How can an antibody grip a surface that mixes greasy side chains, exposed backbone and scattered charges? Nonpolar patches need covering, while any polar group buried along the way needs a partner. That is the problem posed by this site of helices, strands and loops on the fatty acid-binding protein 12-like of Ptychodera flava.

Target: MSNLVGKWKGDHSENMENFLKAIGVGDAAKKVAESDNVSVEISVSGDGTWTIDTVGGIVKKNKIIFKPGVPFEDVRPGSKTEKIVVTLEDDKLITKPVDNPDGASSVWQVVDGHAILAVTKGDVTAKRIFNKV

Starting antibody Fv: VH: DVQLQESGPSLVKPSQTLSLTCSVTGDSITQIGWSWIRKFPGNRLEYMGYVDYKGRKAYNPSLKSRISITRDTSKNQYYLDLNSVTTEDTATYYCANEALFYWGQGTLVTVSA VL: DIVLTQSPATLSVTPGNSVSLSCRASQSVEDKLHWYQQKSHESPRLLIKYANKLDSGIPSRFSGSGSGTDFTLSINSVETEDFGMYFCQQSEDDIDTFGGGTKLEIK

Every structure and outcome here is a computed prediction, not a laboratory measurement. H: and L: mark the binder's heavy and light chains, and unprefixed residues are the target's. Numbering is sequential along each chain, not an antibody scheme. Each candidate is made from, and compared with, the best design so far, called the reference.

## Candidate 1

Problem: H:T30 grazes P77 and G78, L:K32 sits near the like-charged K9, and L:E92 has no steady contact. Is it true that H:T30->L / L:K32->F / L:E92->W would leave binding unaffected?

Solution: No, predicted binding rises, and this becomes the reference. L:F32 lies against V55 and G56, L:W92 joins it on V55, and H:L30 only brushes G78. Covering a nonpolar patch and removing a repulsion probably help, though no swap is tested alone.

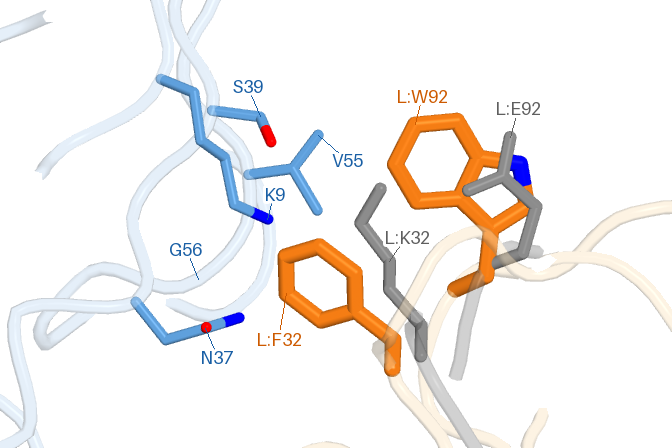
L:K32->F / L:E92->W near K9, V55 and G56, with old side chains gray, new ones orange and target residues blue. Throughout, dashed lines are the polar contacts of just the one model drawn; the text goes by what most predictions agree on, which may be fewer bonds.

## Candidate 2

Problem: In CDR-L1, L:E30 hydrogen-bonds to S39, L:D31 pairs with K9 and N37, and L:F32 covers V55 and G56. If we make L:E30->S / L:D31->T / L:F32->D, do we lose affinity?

Solution: Yes, predicted affinity falls. L:T31 and L:D32 hydrogen-bond to N37, but the K9 salt bridge, the S39 bond and both rings' contacts with V55 disappear. Small polar groups seem a poor exchange for these.

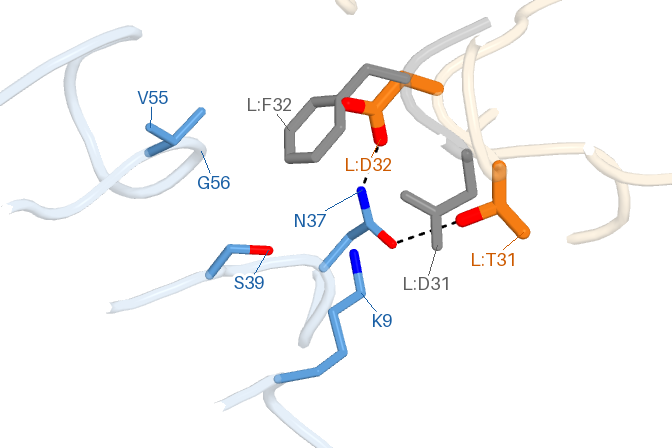
L:F32->D / L:D31->T beside K9, N37 and V55.

## Candidate 3

Problem: H:K54 forms a salt bridge with D74, bonds to N62 and rests on V75. L:E30 bonds to S39, and L:D55 pairs with K31. Which direction does binding move with H:K54->V / L:E30->H / L:D55->W?

Solution: Sharply downward, in the prediction. H:V54 keeps only V75, L:H30 finds no steady partner, and L:W55 leans on K31 and S35. The added packing probably cannot repay two lost salt bridges.

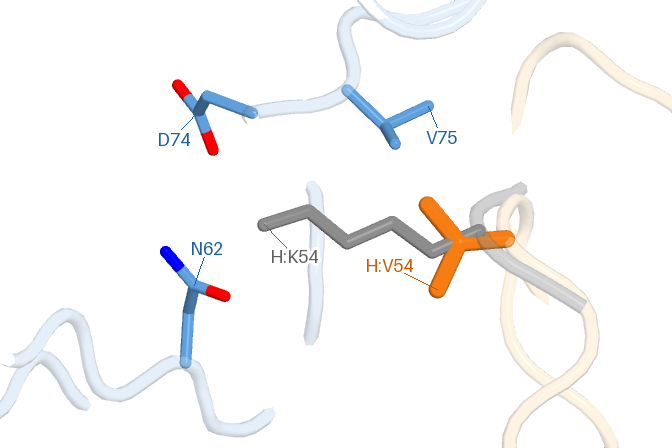
H:K54->V beside N62, D74 and V75.

## Candidate 4

Problem: L:Y50, in CDR-L2, rests against S35 and N37. Should L:Y50->D be avoided?

Solution: Not necessarily; it is predicted to be neutral, and the reference stays. L:D50 leaves S35 but touches and hydrogen-bonds to N37. This polar spot apparently accepts a hydrogen bond in place of a ring.

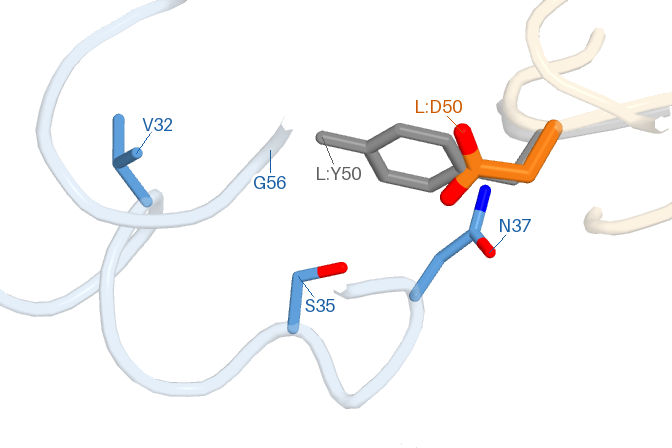
L:Y50->D near S35 and N37.

## Candidate 5

Problem: H:Q31, in CDR-H1, lies against V25 in a target loop. Does H:Q31->Y make the binder–target association less stable?

Solution: No, the modelled association becomes more stable, and the swap is carried forward. The tyrosine spans two loops, touching G24, V25, P77 and G78, while H:L30 gains backbone hydrogen bonds with S79. Glycine and proline leave surfaces that a flat ring can approach closely, which likely explains the gain.

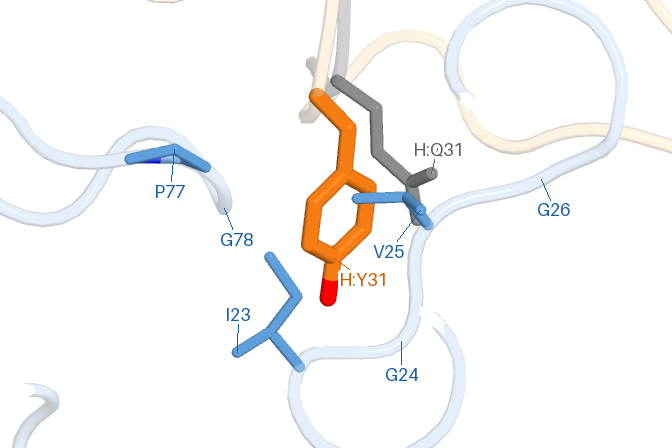
H:Q31->Y among G24, V25, P77 and G78.

## Candidate 6

Problem: H:K54, in CDR-H2, pairs with D74, rests on V75 and hydrogen-bonds to N62 and the V75 backbone. Is binding enhanced by the H:K54->I variant?

Solution: No, predicted binding is greatly diminished. Isoleucine keeps the V75 packing but none of the polar bonds, and H:L30 loses hold of S79. This lone swap suggests that the lysine's charged tip matters, beyond its greasy stem.

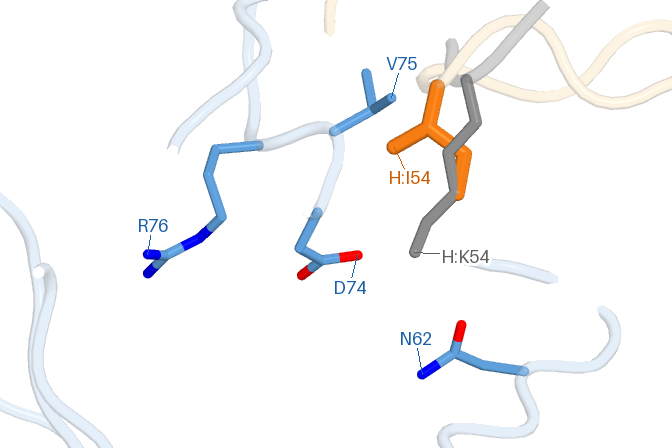
H:K54->I facing N62, D74 and V75.

## Candidate 7

Problem: H:W34 makes no steady target contact, and L:D55 forms a salt bridge with K31. Is it true that H:W34->T / L:D55->E would leave binding unaffected?

Solution: No, computed binding rises, giving a new reference. H:T34 also stays off the target, and L:E55 keeps the bridge. Elsewhere H:Y47 and H:Y50 engage K60, while H:K54 gains V59 and loses N62. Longer acidic reach or a subtle resettling of the heavy chain could be responsible, but the contacts do not say which.

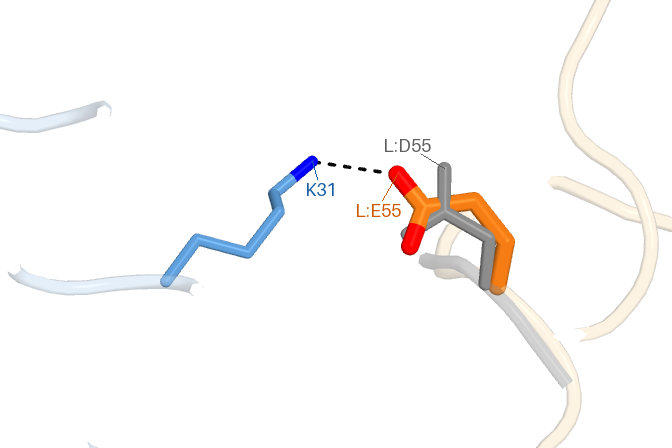
L:D55->E beside K31.

## Candidate 8

Problem: L:D31 forms a salt bridge with K9 and a hydrogen bond with N37. If we make L:D31->E, do we lose affinity?

Solution: No, predicted affinity is kept, though the reference is unchanged. Glutamate preserves both interactions and adds packing against K9. The flexible lysine can presumably meet an acid of either length.

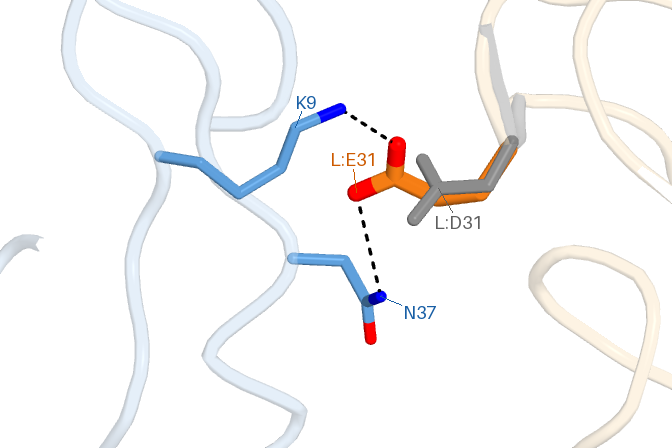
L:D31->E with K9 and N37.

## Candidate 9

Problem: H:D52 touches V59, H:R56 bonds to N62 and the K61 backbone, and L:F32 covers S39, V55 and G56. Which direction does binding move with H:D52->E / H:R56->H / L:F32->E?

Solution: Steeply downward, by prediction. H:E52 still touches V59, but H:H56 loses the arginine's bonds, L:E32 merely skims N37 and V55, and L:W92 leaves V55. Histidine probably lacks the reach, and an acid again seems ill suited to the V55 patch, though their shares cannot be separated.

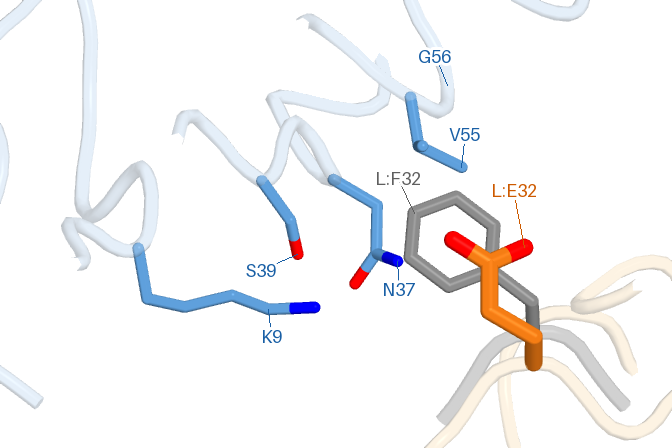
L:F32->E near S39, V55 and G56.

## Candidate 10

Problem: The ring of L:F32 sits on S39, V55 and G56, sharing V55 with L:W92. Should L:F32->W be avoided?

Solution: Yes, predicted binding drops. Tryptophan still covers V55 and G56 but misses S39, while L:E30 loses its S39 bond and L:W92 loses V55. The larger ring likely crowds its neighbours, so size appears to matter alongside aromatic character.

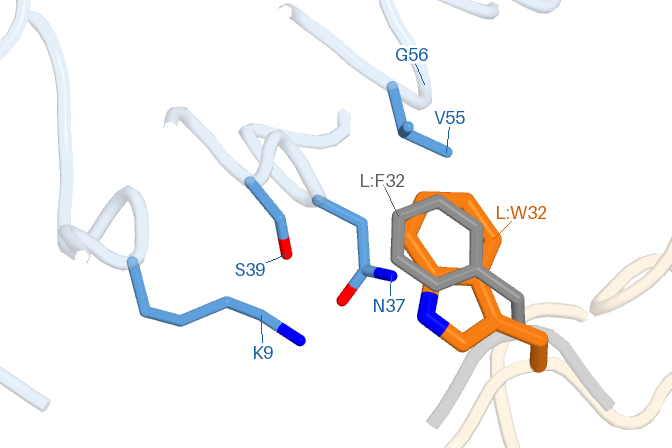
L:F32->W against S39, V55 and G56.

## Candidate 11

Problem: H:Y53 nestles among I58, V59, R76 and P77. L:Y50 touches S35 and N37, and L:D93 grazes K60 and K61. Does H:Y53->R / L:Y50->F / L:D93->N make the association less stable?

Solution: Yes, the modelled association is far less stable. H:R53 retains only a backbone bond to S79, L:F50 touches N37 and I58, and L:N93 brushes K61. The likeliest cause is the lost ring at H:53, replaced by a positive charge near R76, although the swap is not isolated.

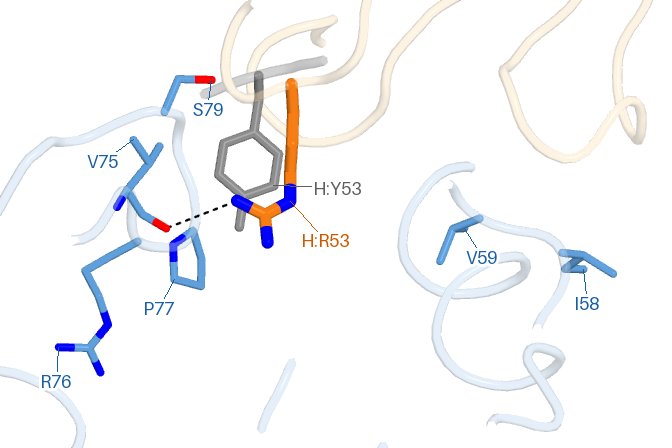
H:Y53->R near I58, V59, R76 and P77.

## Candidate 12

Problem: H:Y31 touches G24, V25, P77 and G78. Is binding enhanced by the H:Y31->V variant?

Solution: No, computed binding is diminished. Valine reaches only V25, as glutamine did, and the bonds between H:L30 and S79 vanish. Being nonpolar seems insufficient without the breadth to span both loops.

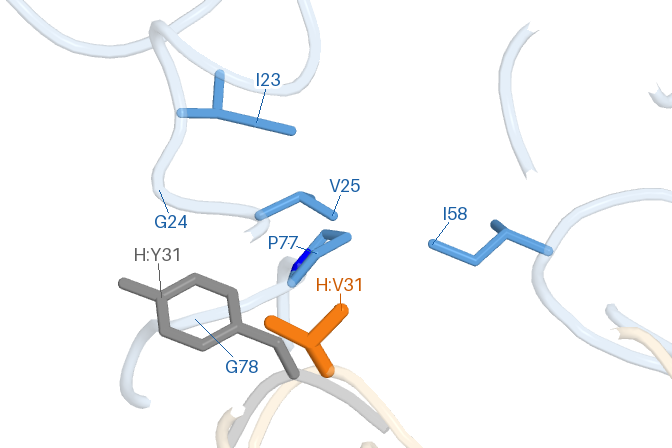
H:Y31->V near G24, V25, P77 and G78.

## Candidate 13

Problem: H:D27 touches G26 and bonds to the backbone of the target's D27 and A28. H:K54 holds V59, D74 and V75, while L:D93 grazes K60 and K61. Is it true that H:D27->T / H:K54->T / L:D93->S would leave binding unaffected?

Solution: No, predicted binding drops. H:T27 bonds to the V25 backbone instead, H:T54 keeps only V75 packing, and L:S93 skims K60. Losing the D74 salt bridge plausibly contributes, as may removing an acid from the start of a helix, where backbone amides welcome one.

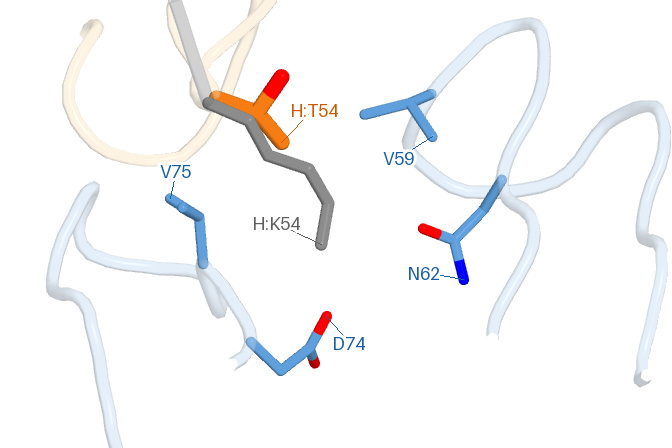
H:K54->T beside V59, D74 and V75.

## Candidate 14

Problem: H:I29 lightly touches S79, H:K54 pairs with D74 and lies on V59 and V75, and L:E55 pairs with K31. If we make H:I29->H / H:K54->T / L:E55->R, do we lose affinity?

Solution: Yes, predicted affinity falls steeply, and the binder shifts position. H:H29 and L:R55 have no steady partners, H:T54 moves to R76 and S79, and H:D27 loses its backbone bonds. Removing two salt bridges while offering K31 a like charge probably unseats the binder.

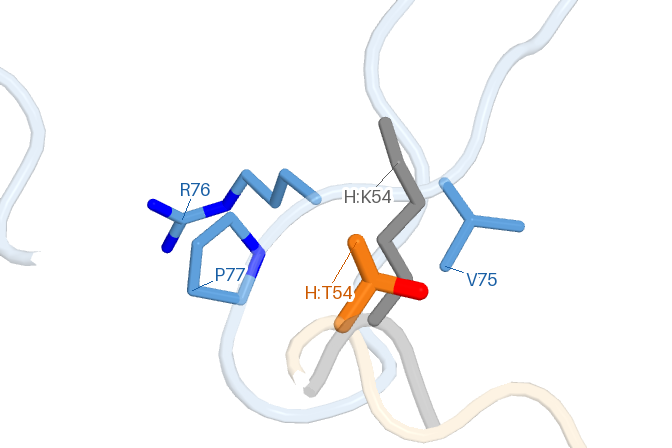
H:K54->T near V75, R76 and P77, with the old binder laid onto the new pose.

## Candidate 15

Problem: H:L30 packs against G78 and S79 and bonds to them through its backbone. H:Y53 contacts I58, V59, R76 and P77, and H:Y102 touches A28 and K31. Which direction does binding move with H:L30->V / H:Y53->N / H:Y102->F?

Solution: Far downward, according to the prediction. H:F102 keeps its contacts, but H:V30 hardly reaches G78, and H:N53 makes only backbone bonds with G78 and S79. The two smaller side chains likely leave the P77 loop poorly supported.

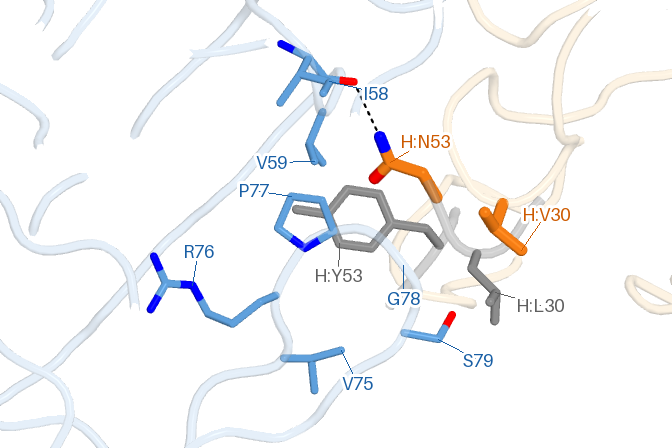
H:Y53->N / H:L30->V around I58, P77, G78 and S79.

## The resulting design

The best design is candidate 7, which carries H:T30->L / H:Q31->Y / H:W34->T / L:K32->F / L:D55->E / L:E92->W. It is predicted to bind far better than the start, with a confidently modelled interface.

Final sequence: VH: DVQLQESGPSLVKPSQTLSLTCSVTGDSILYIGTSWIRKFPGNRLEYMGYVDYKGRKAYNPSLKSRISITRDTSKNQYYLDLNSVTTEDTATYYCANEALFYWGQGTLVTVSA VL: DIVLTQSPATLSVTPGNSVSLSCRASQSVEDFLHWYQQKSHESPRLLIKYANKLESGIPSRFSGSGSGTDFTLSINSVETEDFGMYFCQQSWDDIDTFGGGTKLEIK

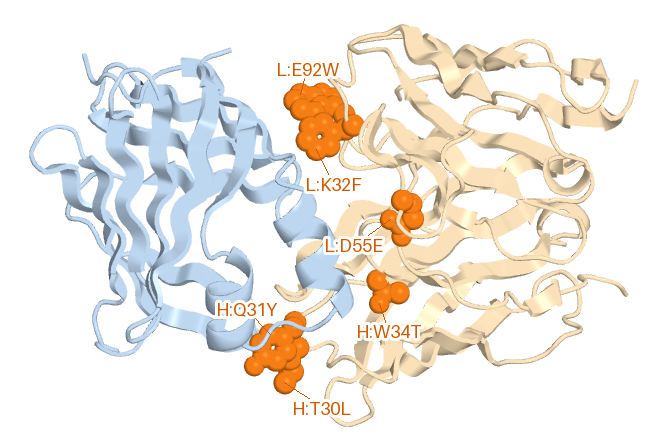
The whole final complex, with the target pale blue, the binder pale orange and side chains that differ from the start as orange spheres.

## What this target wants

The predictions favor aromatic rings on the nonpolar patches: tyrosine at H:31 across the V25 and P77 loops, tyrosine at H:53 against I58, V59 and P77, and phenylalanine at L:32 beside L:W92 on V55. They also favor complementary charges: lysine at H:54 for D74, an acid at L:55 for K31, and either acid at L:31 for K9. Single swaps support H:Y31, H:K54 and L:F32 most directly, while L:50 tolerates tyrosine or aspartate.

H:D27, H:L30 and H:R56 supply hydrogen bonds to the target's backbone and look worth keeping, though they change only in combination. H:E98 and L:D96 hold K60 but are never varied.

The predictions disfavor short uncharged residues at H:54, a small side chain at H:31, loss of the ring at H:53, an acid or an oversized ring at L:32, and a positive charge facing K31.